Researcher: How does a minibinder hold a site that mixes acidic and hydrophobic side chains on helices with a basic loop and exposed backbone? The target is a Costars domain-containing protein from Rhabditida.

Its sequence is: MTIVSPMWIPKIAPCFPKHIEREMVQVCEVIVEYGRVSKRTGQVAIQFGELFRVYQFISDKVVGMLLRARKHKMVDFEGEMLFQRRDEEVVITLLWTPEQIAAALAK

The starting binder, of 86 residues, is: RYRARPALARVIVNGYEITLILYRDENGRYRFSATARIIGEPEGDYTTITLTVPIDEDGSEYITVTITIPNDDDDDDDWYRIRVRQ

Modeller: It has to combine charge pairing, nonpolar contact and backbone hydrogen bonds. Every structure and outcome here is computed rather than measured, with each effect drawn from a comparison of predicted interfaces. Each variant is made from, and judged against, the best design so far, which I call the reference.

Researcher: Is the R31F variant worth synthesizing if my goal is tighter binding?

Modeller: No, it is predicted to bind far worse. In the reference, R31 on the binder's third strand forms a salt bridge with target E33. With phenylalanine there, the binder cannot be placed reliably on the target. I infer that this acidic spot needs a positive partner, which an aromatic ring cannot supply.

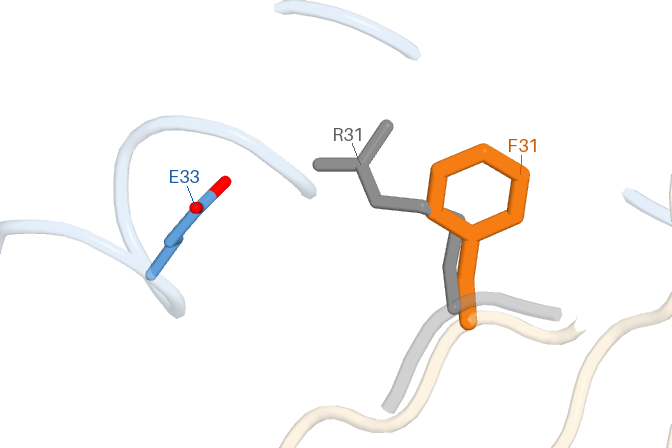
Binder substitution R31F beside target E33, with the old side chain in gray, the new one in orange and the target residue in blue. Only one of the repeated predictions is pictured each time, with dashes for its possible hydrogen bonds; the description keeps to bonds found in a majority of the models.

Researcher: How does I38E compare with the reference in affinity?

Modeller: Its predicted affinity matches the reference closely. Either residue at this third-strand position rests against target K39 and shares a backbone hydrogen bond with it. Glutamate gains no salt bridge to that lysine, so putting opposite charges near each other does not ensure that they pair.

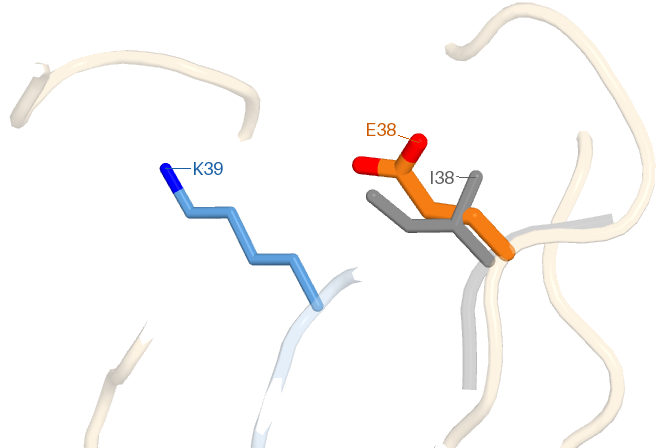
Binder substitution I38E beside target K39.

Researcher: Is binding lost with D72N?

Modeller: No, it is predicted to be preserved. D72, in a binder loop, only grazes target K39, and asparagine has no consistent contact with the target. The negative charge apparently contributes little from there.

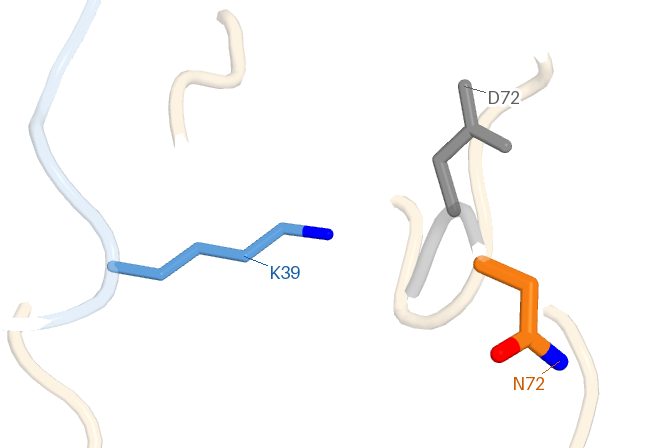
Binder substitution D72N with target K39.

Researcher: Would you expect D78E to destabilise the complex?

Modeller: No, modelled stability stays about the same. This binder loop residue makes a main-chain hydrogen bond with the backbone of target K39 before and after. Lengthening the side chain by a methylene while keeping its charge plausibly matters little to such a bond.

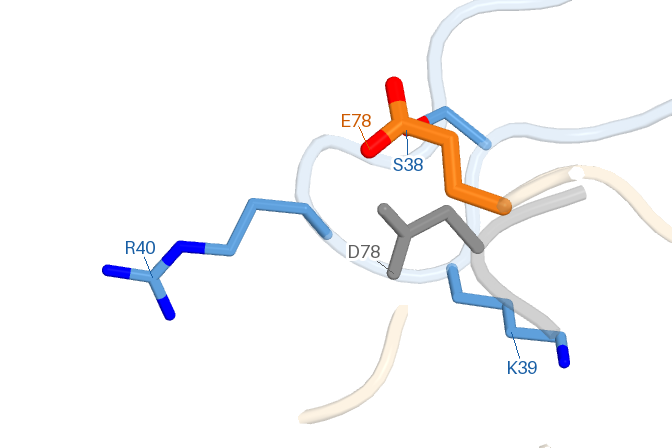
Binder substitution D78E with target S38, K39 and R40.

Researcher: Is Y80M worth making for tighter binding?

Modeller: Yes, it is predicted to bind better, and it becomes the reference. In the binder's loop, methionine keeps tyrosine's backbone hydrogen bond with target V37 and its packing against target V37 and K39. Elsewhere, binder R5 gains contact with target K11. A flexible side chain may settle against these residues more easily than a rigid ring, but the local partners are unchanged and do not explain the gain.

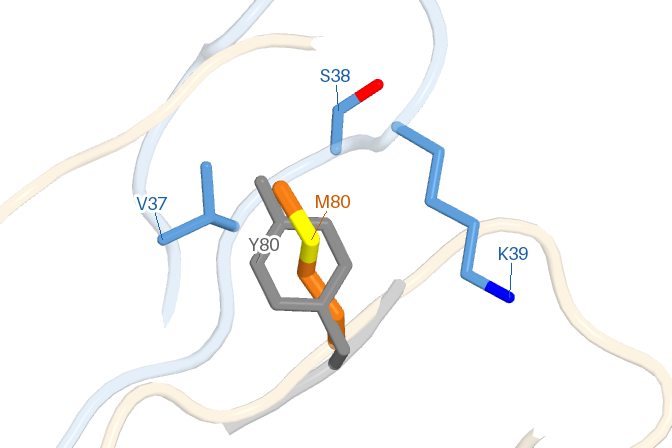
Binder substitution Y80M with target V37, S38 and K39.

Researcher: With Y80M carried forward, how does S33W compare with the reference?

Modeller: It falls short in predicted affinity. S33, on the binder's third strand, hydrogen-bonds to target E29 and touches target V32. Tryptophan gives up that bond, keeps V32 and reaches target I101. The surroundings shift too: binder L8 loses target A102 and binder L22 loses target W8, while binder A9, I21 and T35 pick up target P6, A102 and G42, respectively. The bulky indole may fit only by disturbing its neighbours.

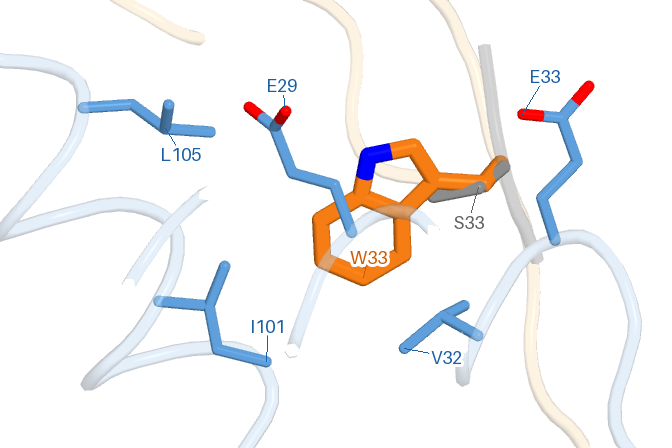
Binder substitution S33W with target E29, V32, E33, I101 and L105.

Researcher: Does L51I cost any binding?

Modeller: No, computed binding is preserved. Both isomers lie against target T2 and V4 from the binder's fourth strand. Binder R5, L22 and V53 lose their respective contacts with target K11, W8 and V4, which suggests that these particular contacts are dispensable.

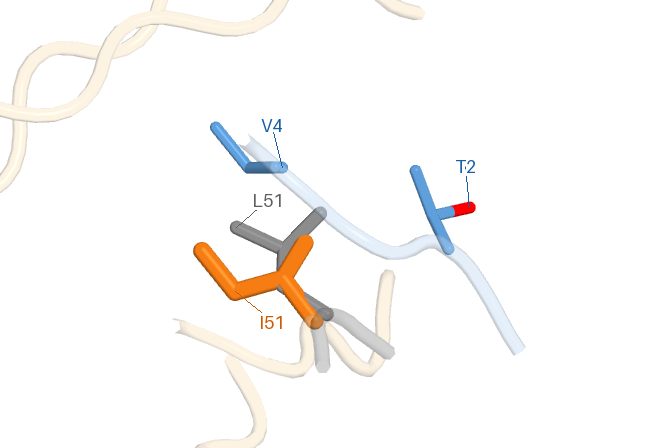
Binder substitution L51I with target T2 and V4.

Researcher: Would I49T make the complex less stable?

Modeller: No, I expect stability to stay about the same. I49, on the binder's fourth strand, only brushes target T2, and threonine makes no lasting contact. There seems to be little hydrophobic contact to lose here.

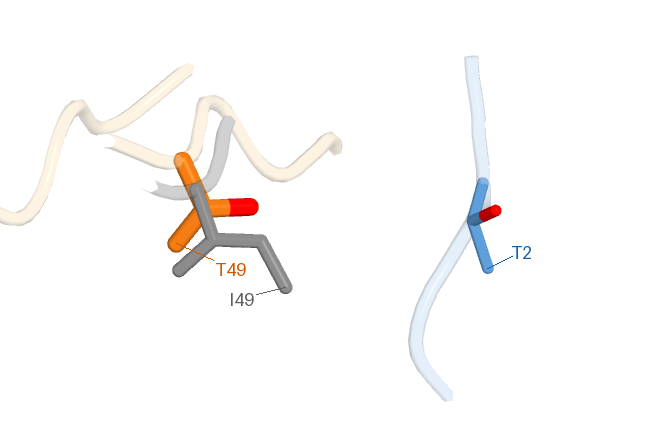
Binder substitution I49T with target T2.

Researcher: If I want tighter binding, is S33L worth synthesizing?

Modeller: Yes, likely so: predicted binding improves, and this variant becomes the reference. Leucine gives up serine's hydrogen bond to target E29 but lies against target E29, V32 and E33. Binder I21 also gains target I101, and binder R81 gains target R36. Glutamates have nonpolar stems beneath their charged tips, and leucine may cover these along with the valine. Since tryptophan fares worse here, size and shape seem to matter as well as hydrophobicity.

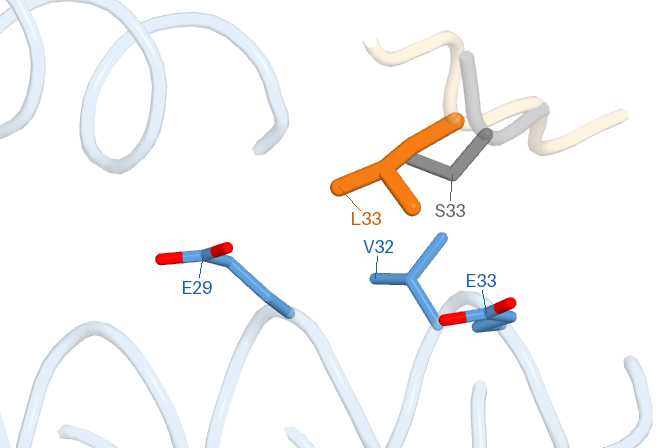
Binder substitution S33L with target E29, V32 and E33.

Researcher: The reference now carries Y80M and S33L. How does A9Y compare with it?

Modeller: The two are close in predicted affinity. On the binder's first strand, alanine touches target V4, while tyrosine also reaches target S5 and P6. However, binder P6 loses its backbone hydrogen bond with target I9, and binder A7 and L8 lose target W8 and A102, respectively. The gains and losses may cancel.

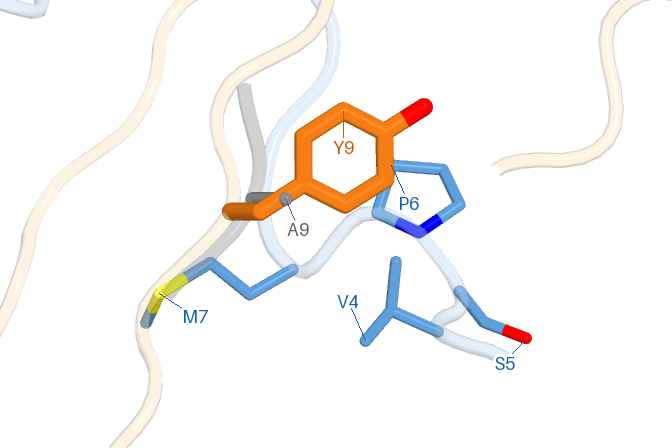
Binder substitution A9Y with target V4, S5, P6 and M7.

Researcher: Is binding lost with I21P?

Modeller: Yes, predicted binding declines sharply. I21, on the binder's second strand, sits against target P98 and I101, and the proline variant has no trustworthy bound arrangement. Proline lacks an amide hydrogen and restricts the backbone, so it may disrupt the strand as well as remove hydrophobic contact. This variant cannot separate those effects.

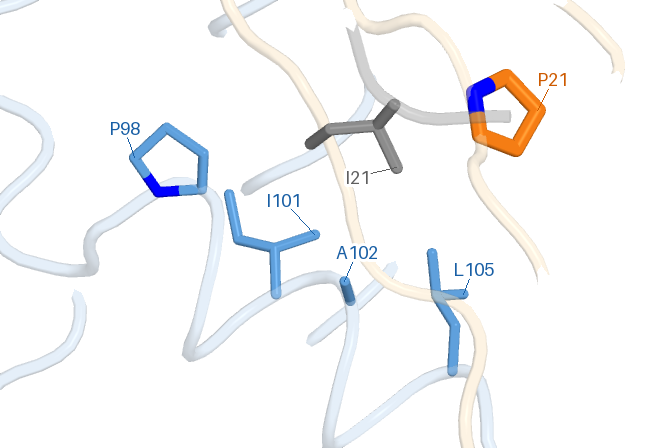
Binder substitution I21P, laid onto the earlier design's pose, with target P98, I101, A102 and L105.

Researcher: Would you expect I82T to destabilise the complex?

Modeller: Yes, the modelled complex is less stable. I82, in a binder loop, rests against target V37, whereas threonine scarcely reaches it. A new contact between binder A9 and target P6 does not compensate. The smaller, more polar side chain probably covers the valine less well.

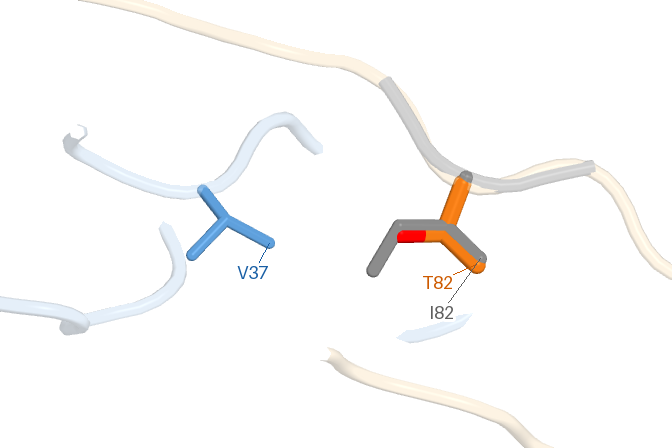
Binder substitution I82T with target V37.

Researcher: Is T19A worth making to gain affinity?

Modeller: Probably not; predicted binding looks unchanged. Alanine on the binder's second strand still touches target P98, so threonine's hydroxyl seems unnecessary. Elsewhere, binder A7 and A9 gain target P6, and target W8 trades binder L22 for binder P54. Binder L8 loses target I9 and A102. The reshuffling brings no clear net benefit.

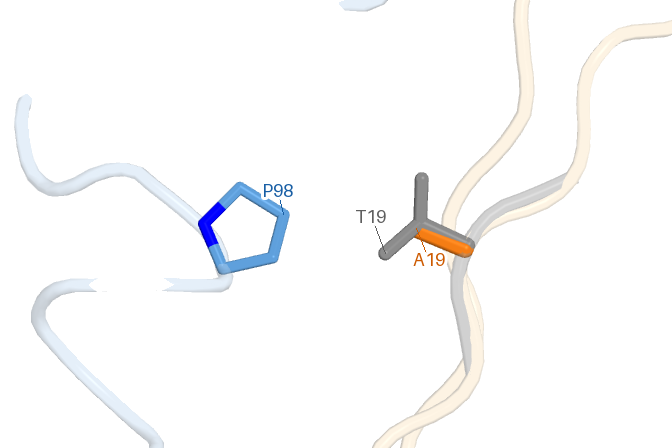
Binder substitution T19A with target P98.

Researcher: Where does T35V stand against the reference?

Modeller: It is about level in computed affinity. Threonine and valine have similar shapes, and from the binder's third strand both only skim target V32, V44 and P98. Exchanging a hydroxyl for a methyl presumably achieves little with so marginal a contact.

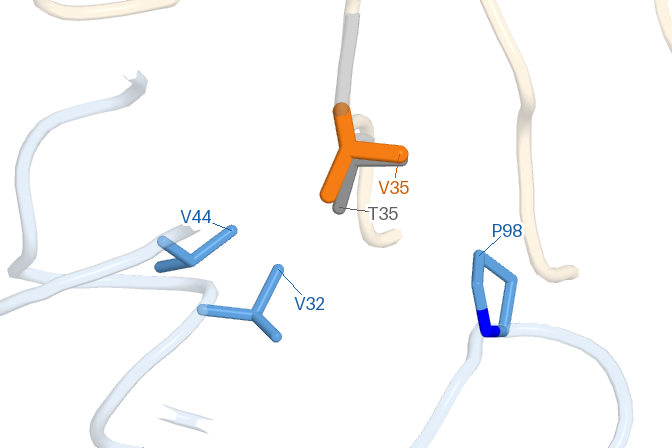
Binder substitution T35V with target V32, V44 and P98.

Researcher: Does A36V cost any binding?

Modeller: Yes, a great deal in the prediction. Both residues, on the binder's third strand, make only glancing contact with target V37 and G42. Binder L22 loses target W8, but that also happens in neutral variants, so the contacts do not explain the drop. The branched side chain might crowd the binder's own fold, though that is conjecture.

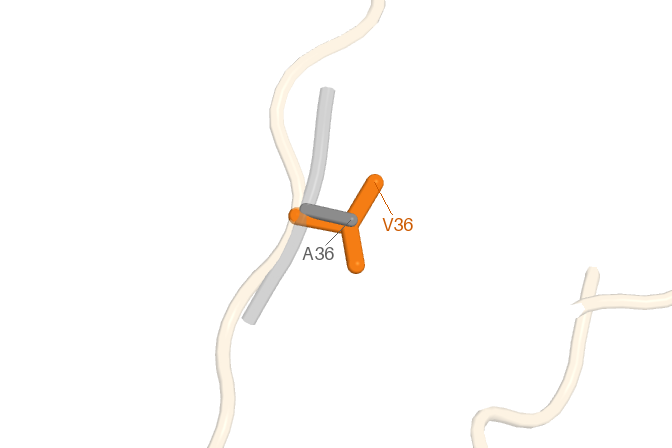
Binder substitution A36V, with no target residue close enough to be drawn.

Researcher: Would Y62F destabilise the complex?

Modeller: No, predicted stability is much the same. On the binder's fifth strand, either ring hardly reaches target I3, and the tyrosine hydroxyl appears to add little.

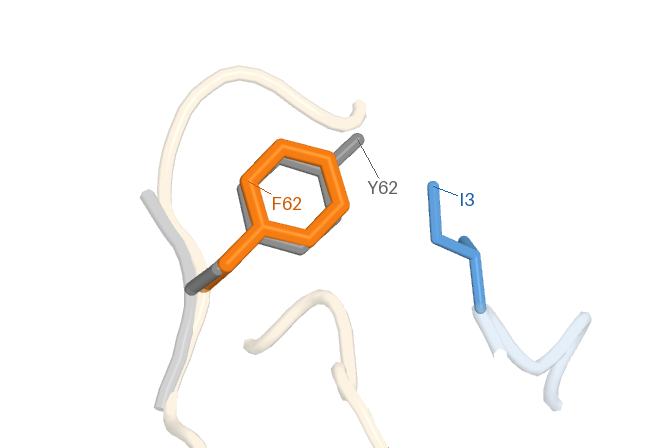
Binder substitution Y62F with target I3.

Researcher: Which design comes out best overall?

Modeller: The one carrying only S33L and Y80M. It is predicted to bind far better than the starting design, and its interface is modelled with confidence.

Its sequence is: RYRARPALARVIVNGYEITLILYRDENGRYRFLATARIIGEPEGDYTTITLTVPIDEDGSEYITVTITIPNDDDDDDDWMRIRVRQ

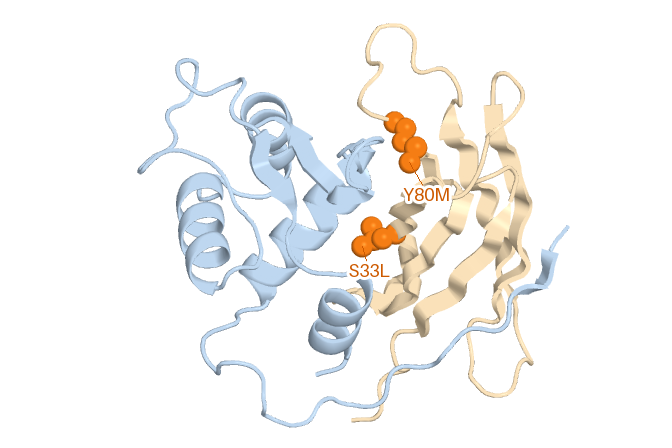
The whole final complex, with the target in pale blue, the binder in pale orange and the side chains changed by S33L and Y80M as orange spheres.

Researcher: What does this target want from a binder?

Modeller: At the target's helices, the predictions favor positive charge beside aliphatic side chains. Binder R31 pairs with target E29 and E33, binder L33 covers those glutamates and target V32, and binder I21 meets target P98 and I101. At target V37, they favor flexible methionine over tyrosine at binder position 80, and hydrophobic isoleucine over threonine at 82.

Backbone hydrogen bonds run through the modelled interface too. Binder P6, L8, T50 and T52 pair with the target's N-terminal stretch, and binder D78 and M80 with target K39 and V37. Binder R10 and R81 form salt bridges with target E99 and E50, respectively, though no variant tests their importance.

Conservative changes at glancing contacts mostly bring nothing, and extra contacts alone do not ensure a gain. In the binder, the predictions favor keeping alanine at 36, and avoiding phenylalanine in place of the charge at 31, proline in the strand at 21, a small polar residue at 82 and a ring as bulky as tryptophan at 33.